Designing a minibinder against bacterial class I fumarate hydratase

A lysine flanked by two glycines stands out from a loop on the target, the anaerobic class I fumarate hydratase of bacteria. The same site includes a second glycine-rich loop, several strands and a helix bearing two tyrosines.

The target sequence, which may be one domain of the enzyme: MDKHIQAPITKEVSESLRAGDYIYITGTIYTARDAAHKRMDETLARGETLPINIEGQAIYYMGPSPAREGRPIGSAGPTTSSRMDKYAPKLLDMGLAAMIGKGKRSKEVMDAIIRNKSVYLAAVGGAGALLSKCIKSSEVVAYEDLGTEAIRKLEVVDFPVIVVADCVGNNLYETAIKEYQKI

The starting binder, 66 residues long: ESREERILVLMMVFILMLEDLADAAAERGDITEEEADELEDALFEIFKKVRAAYKKAEAENEAANQ

Here is the predicted structure of the unmutated complex.
């Protein structure tokens, strides 16, 4: 059940993950949310290359940090993943290994997870206090003008996530609903 | 795949769904983002405690069977 994995994530590792696994990620992950995804999509539409190499990477859909004086980057919790559904299949087809967020994903995203042997992971908590302790460094690496939605490169140690959807077609939301209906 | 493991998986999903509901309430303005974050942190703390208790009991059972 509990697994410790390194990022960047190999196809062998992503293929081994199953919905319901509680895993810890160590290595490099990237953040990108709505505006960054839109800009990546526009860049690809122009035939240009992305500002980061996404092969084997995990993209964390990090939500807004509370704008508070003296607050740490501890509000590093996830945003709603479905807002990135229109962009995600193309990125998965280009070799993205994992998405970290919260909430349900579309059928198109689930199909792309399966065909690309990738995985969808959930980070828990809106404040993200536990997650901020796991973030050892943070650096803006692309789309600096987007401010809080700039692409950041994070170095993490034992970053905790739950596998929600795996490449064999399991989806916690669907499986849990069926199990719940039996009682 | 034990009954307890299945229950822990269901609990995982319920917590994720409750977080979705809290976030939706904050988006509508029914509660603040800070209130939603506090609820979500509390849900996660409950999950961690239950899971830790299960893992401890499982390890004790394995040791007893050796």
């Amino acid at each position: 059940m509990d697994k410790h994995i390194q990022a960047p994530i190999t196809k062998e590792v992503s293929e081994s993950l199953r919905a319901g696994d509680y895993i810890y990620i160590t290595g490099t992950i990237y953040t990108a949310r709505d505006a960054a995804h839109k800009r990546m999509d526009e860049t690809l539409a122009r035939g240009e290359t992305l500002p980061i190499n996404i092969e084997g990477q995990a993209i964390y859909y990090m939500g807004p940090s509370p704008a508070r004086e003296g607050r740490p980057i501890g509000s590093a919790g996830p945003t709603t993943s479905s807002r990135m559904d229109k962009y995600a299949p193309k990125l998965l087809d280009m070799g993205l290994a994992a998405m970290i967020g919260k909430g349900k994903r579309s059928k198109e995203v689930m199909d792309a997870i399966i065909r690309n042997k990738s995985v969808y992971l959930a980070a828990v908590g809106g404040a993200g206090a536990l997650l901020s302790k796991c973030i050892k460094s943070s650096e803006v690496v692309a789309y600096e003008d987007l401010g809080t939605e700039a692409i950041r490169k994070l170095e993490v140690v034992d970053f905790p996530v739950i596998v929600v959807a795996d490449c064999v077609g399991n989806n916690l939301y669907e499986t849990a609903i069926k199990e719940y209906q039996k009682i | 795949e034990s009954r307890e493991e299945r229950i822990l998986v269901l609990m995982m999903v319920f917590i994720l769904m409750l977080e979705d509901l809290a976030d939706a309430a904050a988006e509508r303005g029914d509660i603040t983002e800070e209130e939603a974050d506090e609820l979500e942190d509390a849900l996660f703390e409950i999950f961690k405690k239950v899971r830790a208790a299960y893992k401890k009991a499982e390890a004790e059972n394995e040791a007893a069977n050796q």

Every structure and every effect on binding described here is a computed estimate, presumably reasonable but never measured.

The binder's first helix lies against target Leu172, Tyr173, Ala176 and Tyr180 and reaches the loop lysine, Lys102. Its second helix covers the target loop from Val124 to Ala127 and meets target Tyr22. All mutations are in the binder, and each variant is made from and compared with the current lead, initially the starting design.

The first variant combines Ile15 to Gln with Arg51 to Lys. Ile15 only grazes target Val124, while Arg51 forms a salt bridge with target Asp2 and rests on Tyr22. The pair is expected to leave binding about as it is. Gln15 hydrogen bonds to target Tyr22, and Lys51 trades the salt bridge for a hydrogen bond to the backbone of target Gly20. Gains and losses may cancel, and the lead stays.

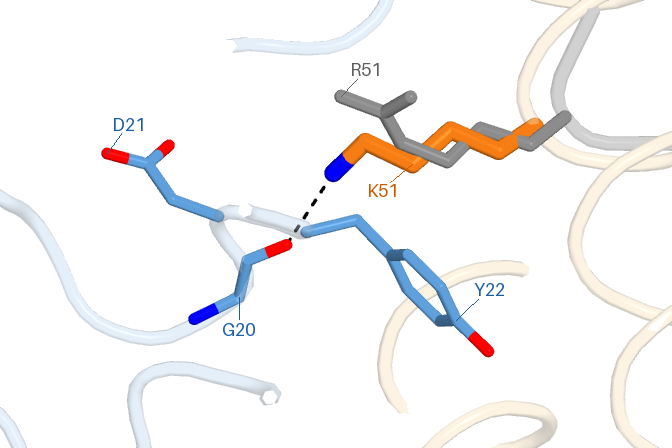
Arg51 to Lys, with the old binder laid onto the new pose, the old side chain gray, the new one orange and target Gly20, Asp21 and Tyr22 blue. Only one of the repeated predictions is pictured each time, with dashes for its possible hydrogen bonds; the discussion ignores those that don't recur across predictions.

Val13 to Tyr comes with Arg51 to Asn. Val13 sits in the first helix against target Leu172, Tyr173 and Ala176. What follows is a predicted impairment of binding. The binder cannot be placed reliably, so there are no new contacts to read. Tyrosine may be too bulky for this spot, though neither mutation is tested alone.

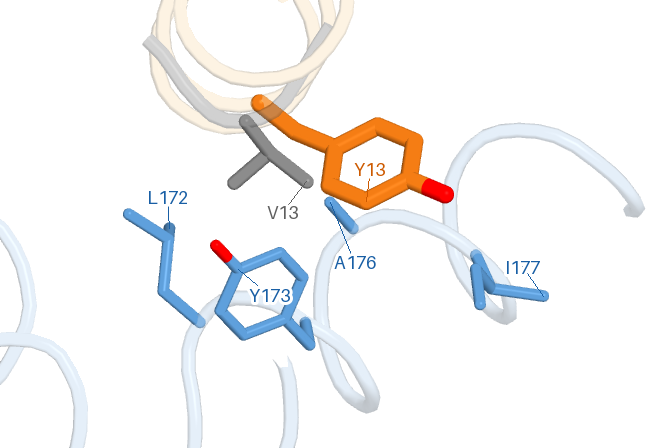
Val13 to Tyr beside target Leu172, Tyr173, Ala176 and Ile177.

Asp37, in the second helix, lies on target Gly126 and Ala127. If you mutate Asp37 to Thr and Arg51 to Leu, modelled binding stays roughly put. Thr37 makes no lasting contact, and Leu51 keeps target Tyr22 but gives up Asp2. That salt bridge seems dispensable in this setting, and neither mutation is kept.

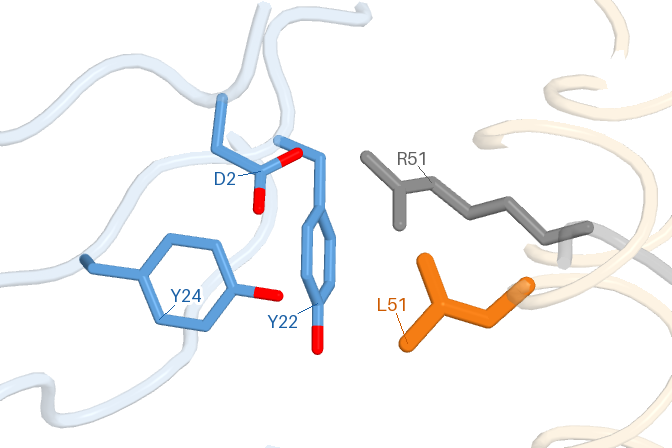
Arg51 to Leu near target Asp2, Tyr22 and Tyr24.

Another variant carries Met12 to Val, Asp37 to Trp and Phe47 to Met. Met12 rests on target Ile162, Asp37 on the glycine-rich loop, and Phe47 just brushes target Tyr22. In the prediction, this set roughly matches the current lead, which stays. Val12 nearly loses its partner, while Trp37 reaches target Arg68 and Ala127, and Met47 covers target Val124 and Ile162. The added packing may make up for the shorter valine.

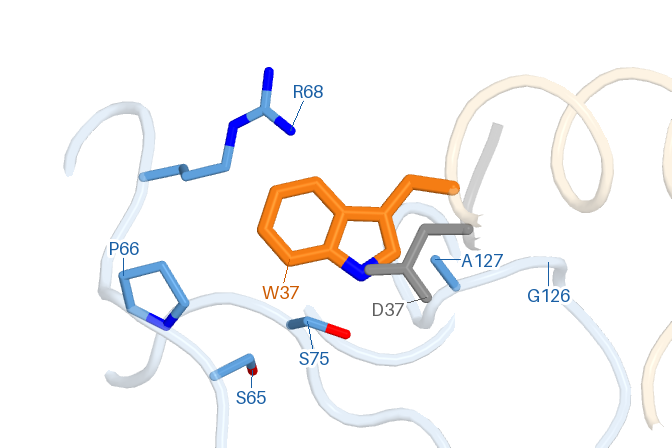
Asp37 to Trp with target Pro66, Arg68, Gly126 and Ala127.

Glu19 to Arg and Asp23 to Ser remove two acids from the first helix. Glu19 hydrogen bonds to the backbone of target Gly125, and Asp23 forms a salt bridge with target Lys102. The mutations are expected to improve binding, and the variant becomes the current lead. Arg19 bonds to the backbone of target Ala123 and Ser23 to Lys102, while binder Asp20 and Glu27 gain hydrogen bonds to the target's Gly103 backbone and Thr80, respectively. Arginine is a long donor suited to backbone carbonyls, which may help seat the helix, but the two mutations cannot be judged separately.

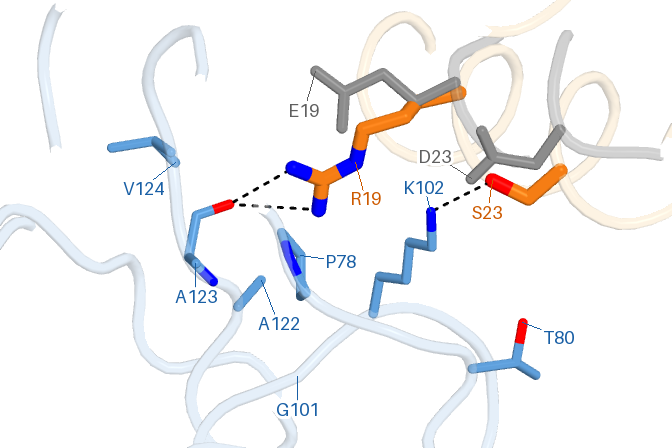
Glu19 to Arg and Asp23 to Ser among target Thr80, Lys102, Ala123 and Val124.

The binder is next changed by Arg6 to Pro, Leu16 to Tyr and Glu40 to Arg. Arg6 and Glu40 form salt bridges with target Glu179 and Lys102, respectively, and Leu16 lightly contacts target Ala122, Val124 and Ile162. The computed result is a severe impairment. No dependable bound arrangement emerges. Proline could disturb the helix, tyrosine could crowd the interface, and arginine could repel the target lysine.

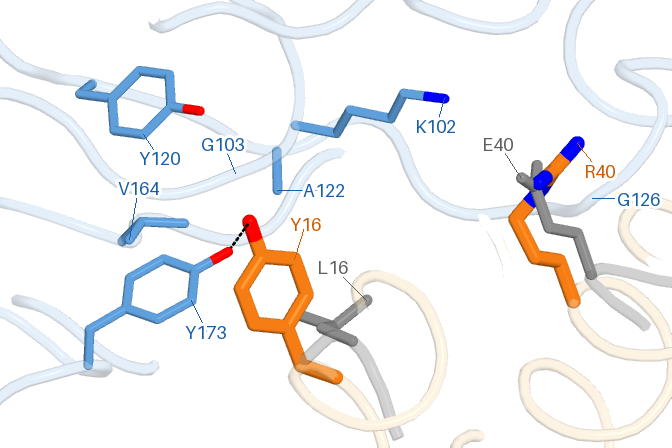
Leu16 to Tyr and Glu40 to Arg near target Lys102, Ala122, Gly126 and Tyr173.

In the current lead, Leu10 lies against target Ala176, Glu179 and Tyr180, Val13 meets target Leu172 and Ala176, and Glu33 has no regular partner. If you mutate Leu10 to Thr, Val13 to Met and Glu33 to Gln, predicted binding goes up, and all three are carried forward. Met13 adds target Tyr173 and binder Val9 now meets Leu172, while Thr10 loses target Tyr180. Better packing on the target helix may outweigh the loss of the polar links from binder Glu27 to Thr80 and binder Glu40 to Lys102.

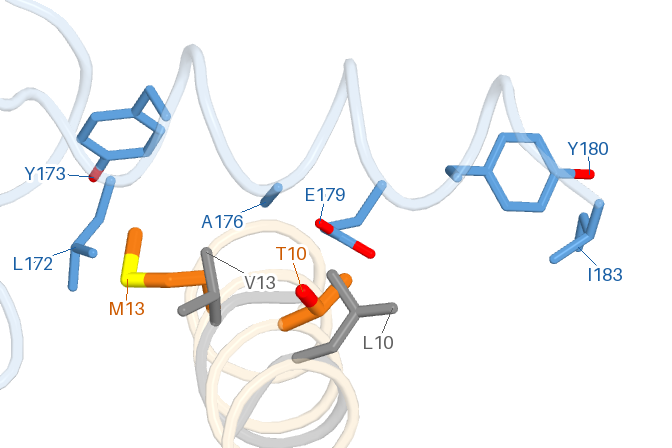
Val13 to Met and Leu10 to Thr against target Leu172, Tyr173, Ala176, Glu179 and Tyr180.

Val9 to Phe enlarges the residue touching target Leu172, while Thr10 to Leu and Met13 to Val restore the earlier side chains around target Ala176. This set is predicted to outperform the current lead and replaces it. Phe9 spans target Gly20 and Leu172, Leu10 regains Tyr180, and Val13 keeps the methionine's partners. Only Phe9 and Gln33 distinguish this design from the lead that introduced Arg19, so the ring's wider reach is a plausible source of the gain.

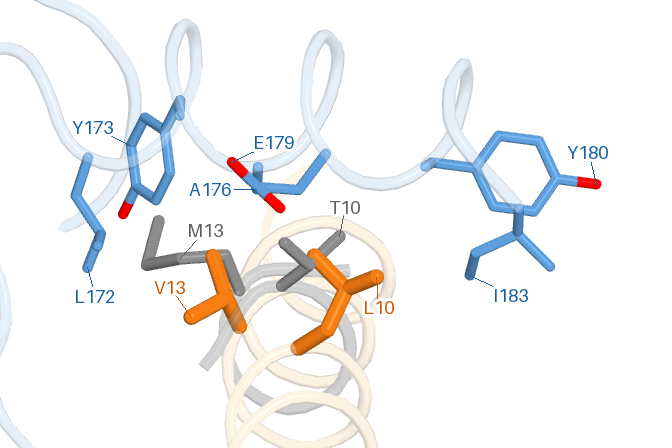
Met13 to Val and Thr10 to Leu facing target Leu172, Tyr173, Ala176, Glu179 and Tyr180.

Met17 to Lys, Glu27 to Asp and Leu39 to Val come together. Met17 leans on target Tyr173, Glu27 bonds to target Thr80 and pairs with Arg83, and Leu39 has no consistent target contact. The mutations are expected to weaken binding. Lys17 and Asp27 keep the same partners, so the contacts do not explain the decline. A charge at a packing position or valine's poorer fit to a helix might contribute.

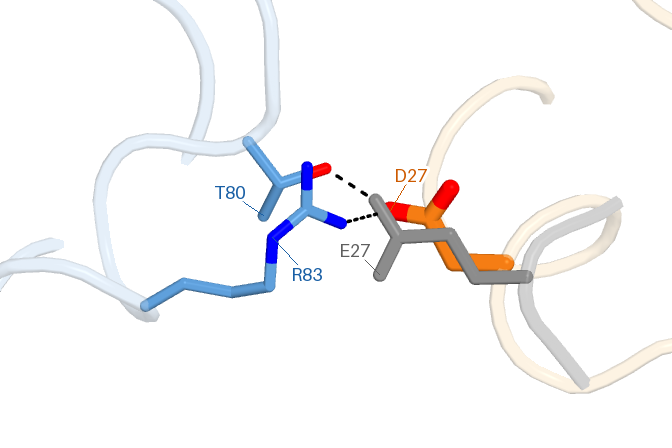
Glu27 to Asp beside target Thr80 and Arg83.

The first helix is changed by Phe9 to Val, Leu10 to Val and Phe14 to Tyr. The old residues line the target helix, with Phe14 on Ala176 and Tyr180. Weaker modelled binding follows. Val9 loses target Gly20 and scarcely reaches Leu172, and Val10 loses target Tyr180, although Tyr14 adds target Ile177. The valines are probably too short to cover this surface as well.

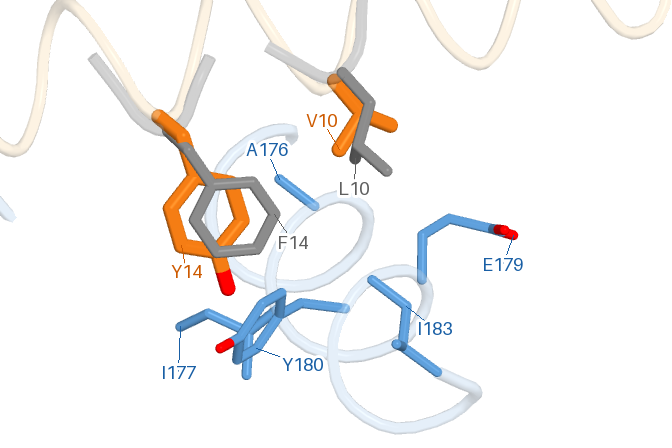
Phe14 to Tyr and Leu10 to Val with target Ala176, Ile177, Glu179 and Tyr180.

Glu40 pairs with target Lys102 in the current lead, and Arg51 engages target Asp2, Tyr22 and Tyr24. If you mutate Glu40 to Gln and Arg51 to Met, computed binding goes down. Gln40 rests on target Gly126, and Met51 retains only Tyr22. Losing both salt bridges together may be the cost, since each has been absent from an earlier variant without a decline.

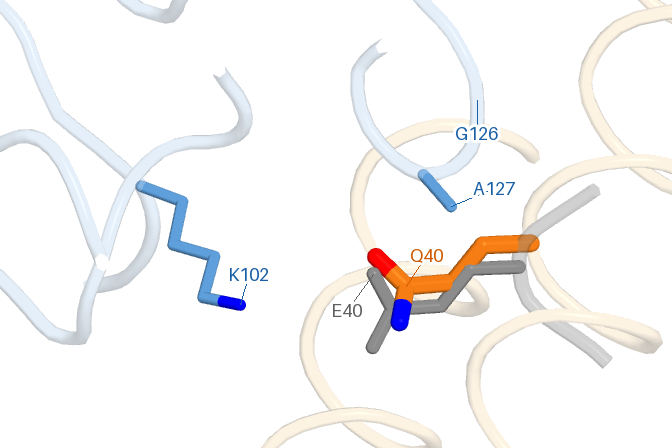
Glu40 to Gln near target Lys102, Gly126 and Ala127.

Phe14 to Leu is combined with Asp20 to Trp and Asp41 to His. Phe14 lies on the target helix, while Asp20 and Asp41 hydrogen bond to the target backbone at Gly103 and Ala127, respectively. The set is predicted to fall far below the current lead. Leu14 hardly reaches target Tyr180, Trp20 lies on target Gly103 and Lys104 without the hydrogen bond, and His41 has no stable partner. Small acceptors probably suit these loops better than rings do, though lost packing at position 14 may also count.

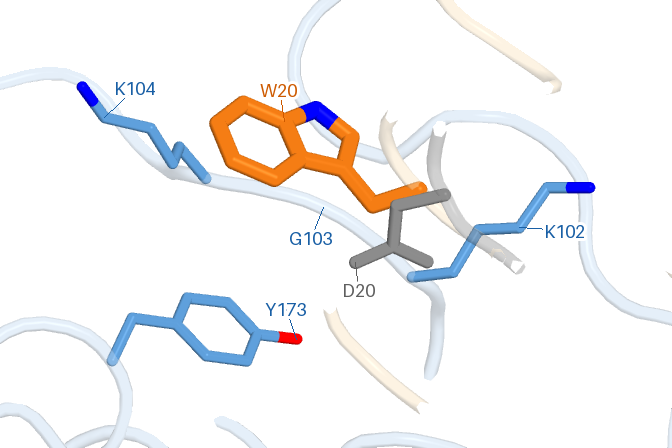
Asp20 to Trp beside target Lys102, Gly103, Lys104 and Tyr173.

Arg19 to Leu is paired with Glu62 to Phe. Arg19 bonds to the backbone of target Ala123, whereas Glu62 only skims target Met1. The pair is expected to weaken binding greatly. Leu19 merely grazes target Gly126, and Phe62 finds no steady contact. With position 62 so peripheral, the likelier cause is that leucine lacks arginine's reach and hydrogen bond donors.

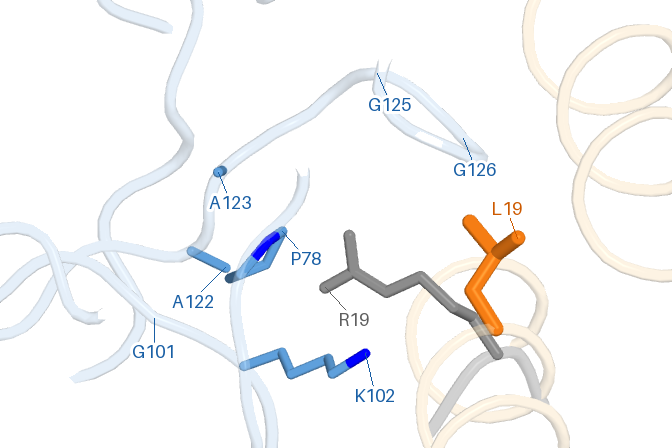
Arg19 to Leu among target Lys102, Ala123, Gly125 and Gly126.

The binder is changed by Val13 to Ile, Glu27 to Met and Phe44 to Met. Val13 faces the target helix, Glu27 holds target Thr80 and Arg83, and Phe44 covers target Val124, Gly125, Gly126 and Leu130. Little net effect is predicted, and the lead stays. Ile13 keeps valine's partners, Met27 lies against the residues that glutamate bonded to, and Met44 loses Leu130 but still covers the loop. Retaining most of the contact surface appears to be enough.

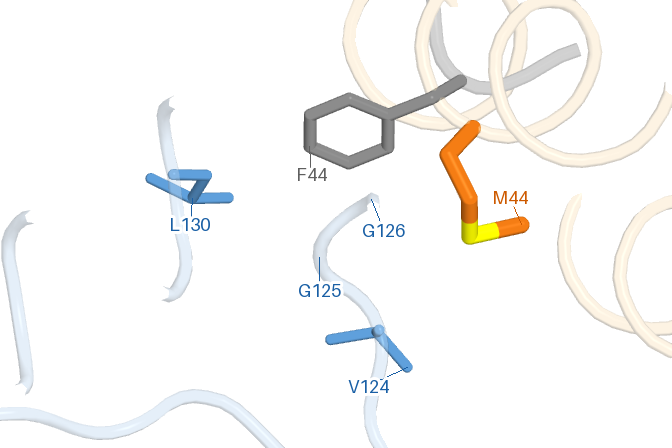
Phe44 to Met over target Val124, Gly125, Gly126 and Leu130.

Leu10 lies along the target helix, Ser23 bonds to target Lys102, and Phe44 covers the glycine-rich loop. If you mutate Leu10 to Ala, Ser23 to Asn and Phe44 to Ile, predicted binding drops sharply. Asn23 preserves the lysine bond, but Ala10 touches only target Tyr180 and Ile44 only target Gly125. Thinner hydrophobic packing on both binder helices is the likely reason.

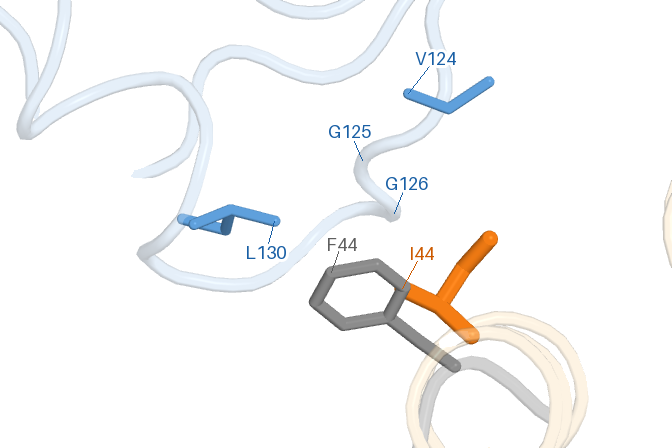
Phe44 to Ile over target Val124, Gly125, Gly126 and Leu130.

Arg19 to His, Phe44 to Met and Glu58 to Asn replace residues that contact the target at Ala123, the adjoining loop and Met1, respectively. This set underperforms the current lead by a wide predicted margin. The binder shifts: His19 bonds to the backbone of target Gly125, Met44 meets target Tyr22, Val124 and Ile162, and Asn58 loses contact. Since Met44 is tolerated in another combination, suspicion falls mainly on the loss of Arg19.

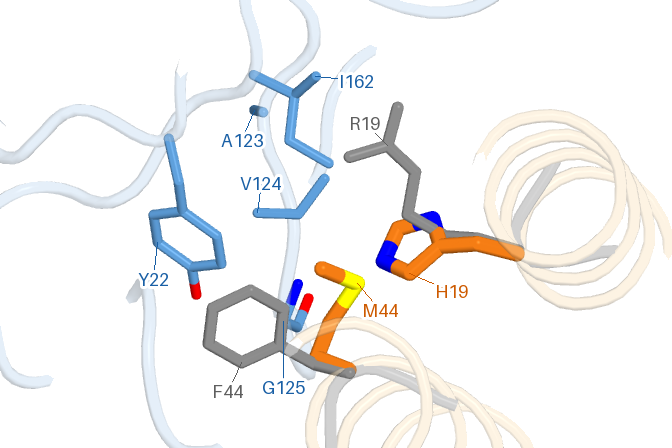
Phe44 to Met and Arg19 to His, with the old binder laid onto the new pose, near target Tyr22, Ala123, Val124, Gly125 and Ile162.

The best design overall carries Val9 to Phe, Glu19 to Arg, Asp23 to Ser and Glu33 to Gln. It is predicted to bind far better than the start, with a confidently modelled interface.

Its sequence: ESREERILFLMMVFILMLRDLASAAAERGDITQEEADELEDALFEIFKKVRAAYKKAEAENEAANQ

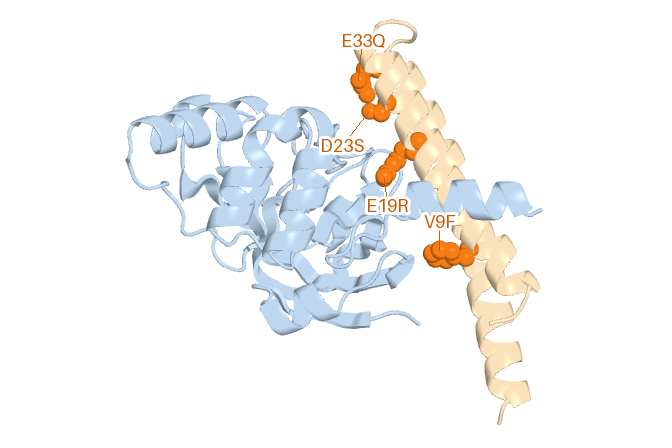
The whole final complex, with the target pale blue, the binder pale orange and the side chains that differ from the start as orange spheres.

The predictions favor a hydrophobic face against the target helix from Leu172 to Tyr180, made of binder Phe9, Leu10, Phe14 and Met17, with valine, isoleucine or methionine at 13. For the target's loops they favor polar side chains that bond to backbone: Arg19 most clearly, and probably Asp20 and Asp41. Binder Ser23 and Glu40 engage target Lys102, and position 44 appears to need a side chain that spreads over target Val124 to Gly126, as phenylalanine does and methionine can. Binder positions 27, 37 and 51 accept some substitutions.

Because every variant combines mutations, the warnings are inferences. The predictions argue against replacing Arg19, shrinking several hydrophobic residues at once, placing rings at 13, 20 or 41, and removing the salt bridges at 40 and 51 together. They also counsel caution with proline at 6, tyrosine at 16 and positive charge at 17 or 40.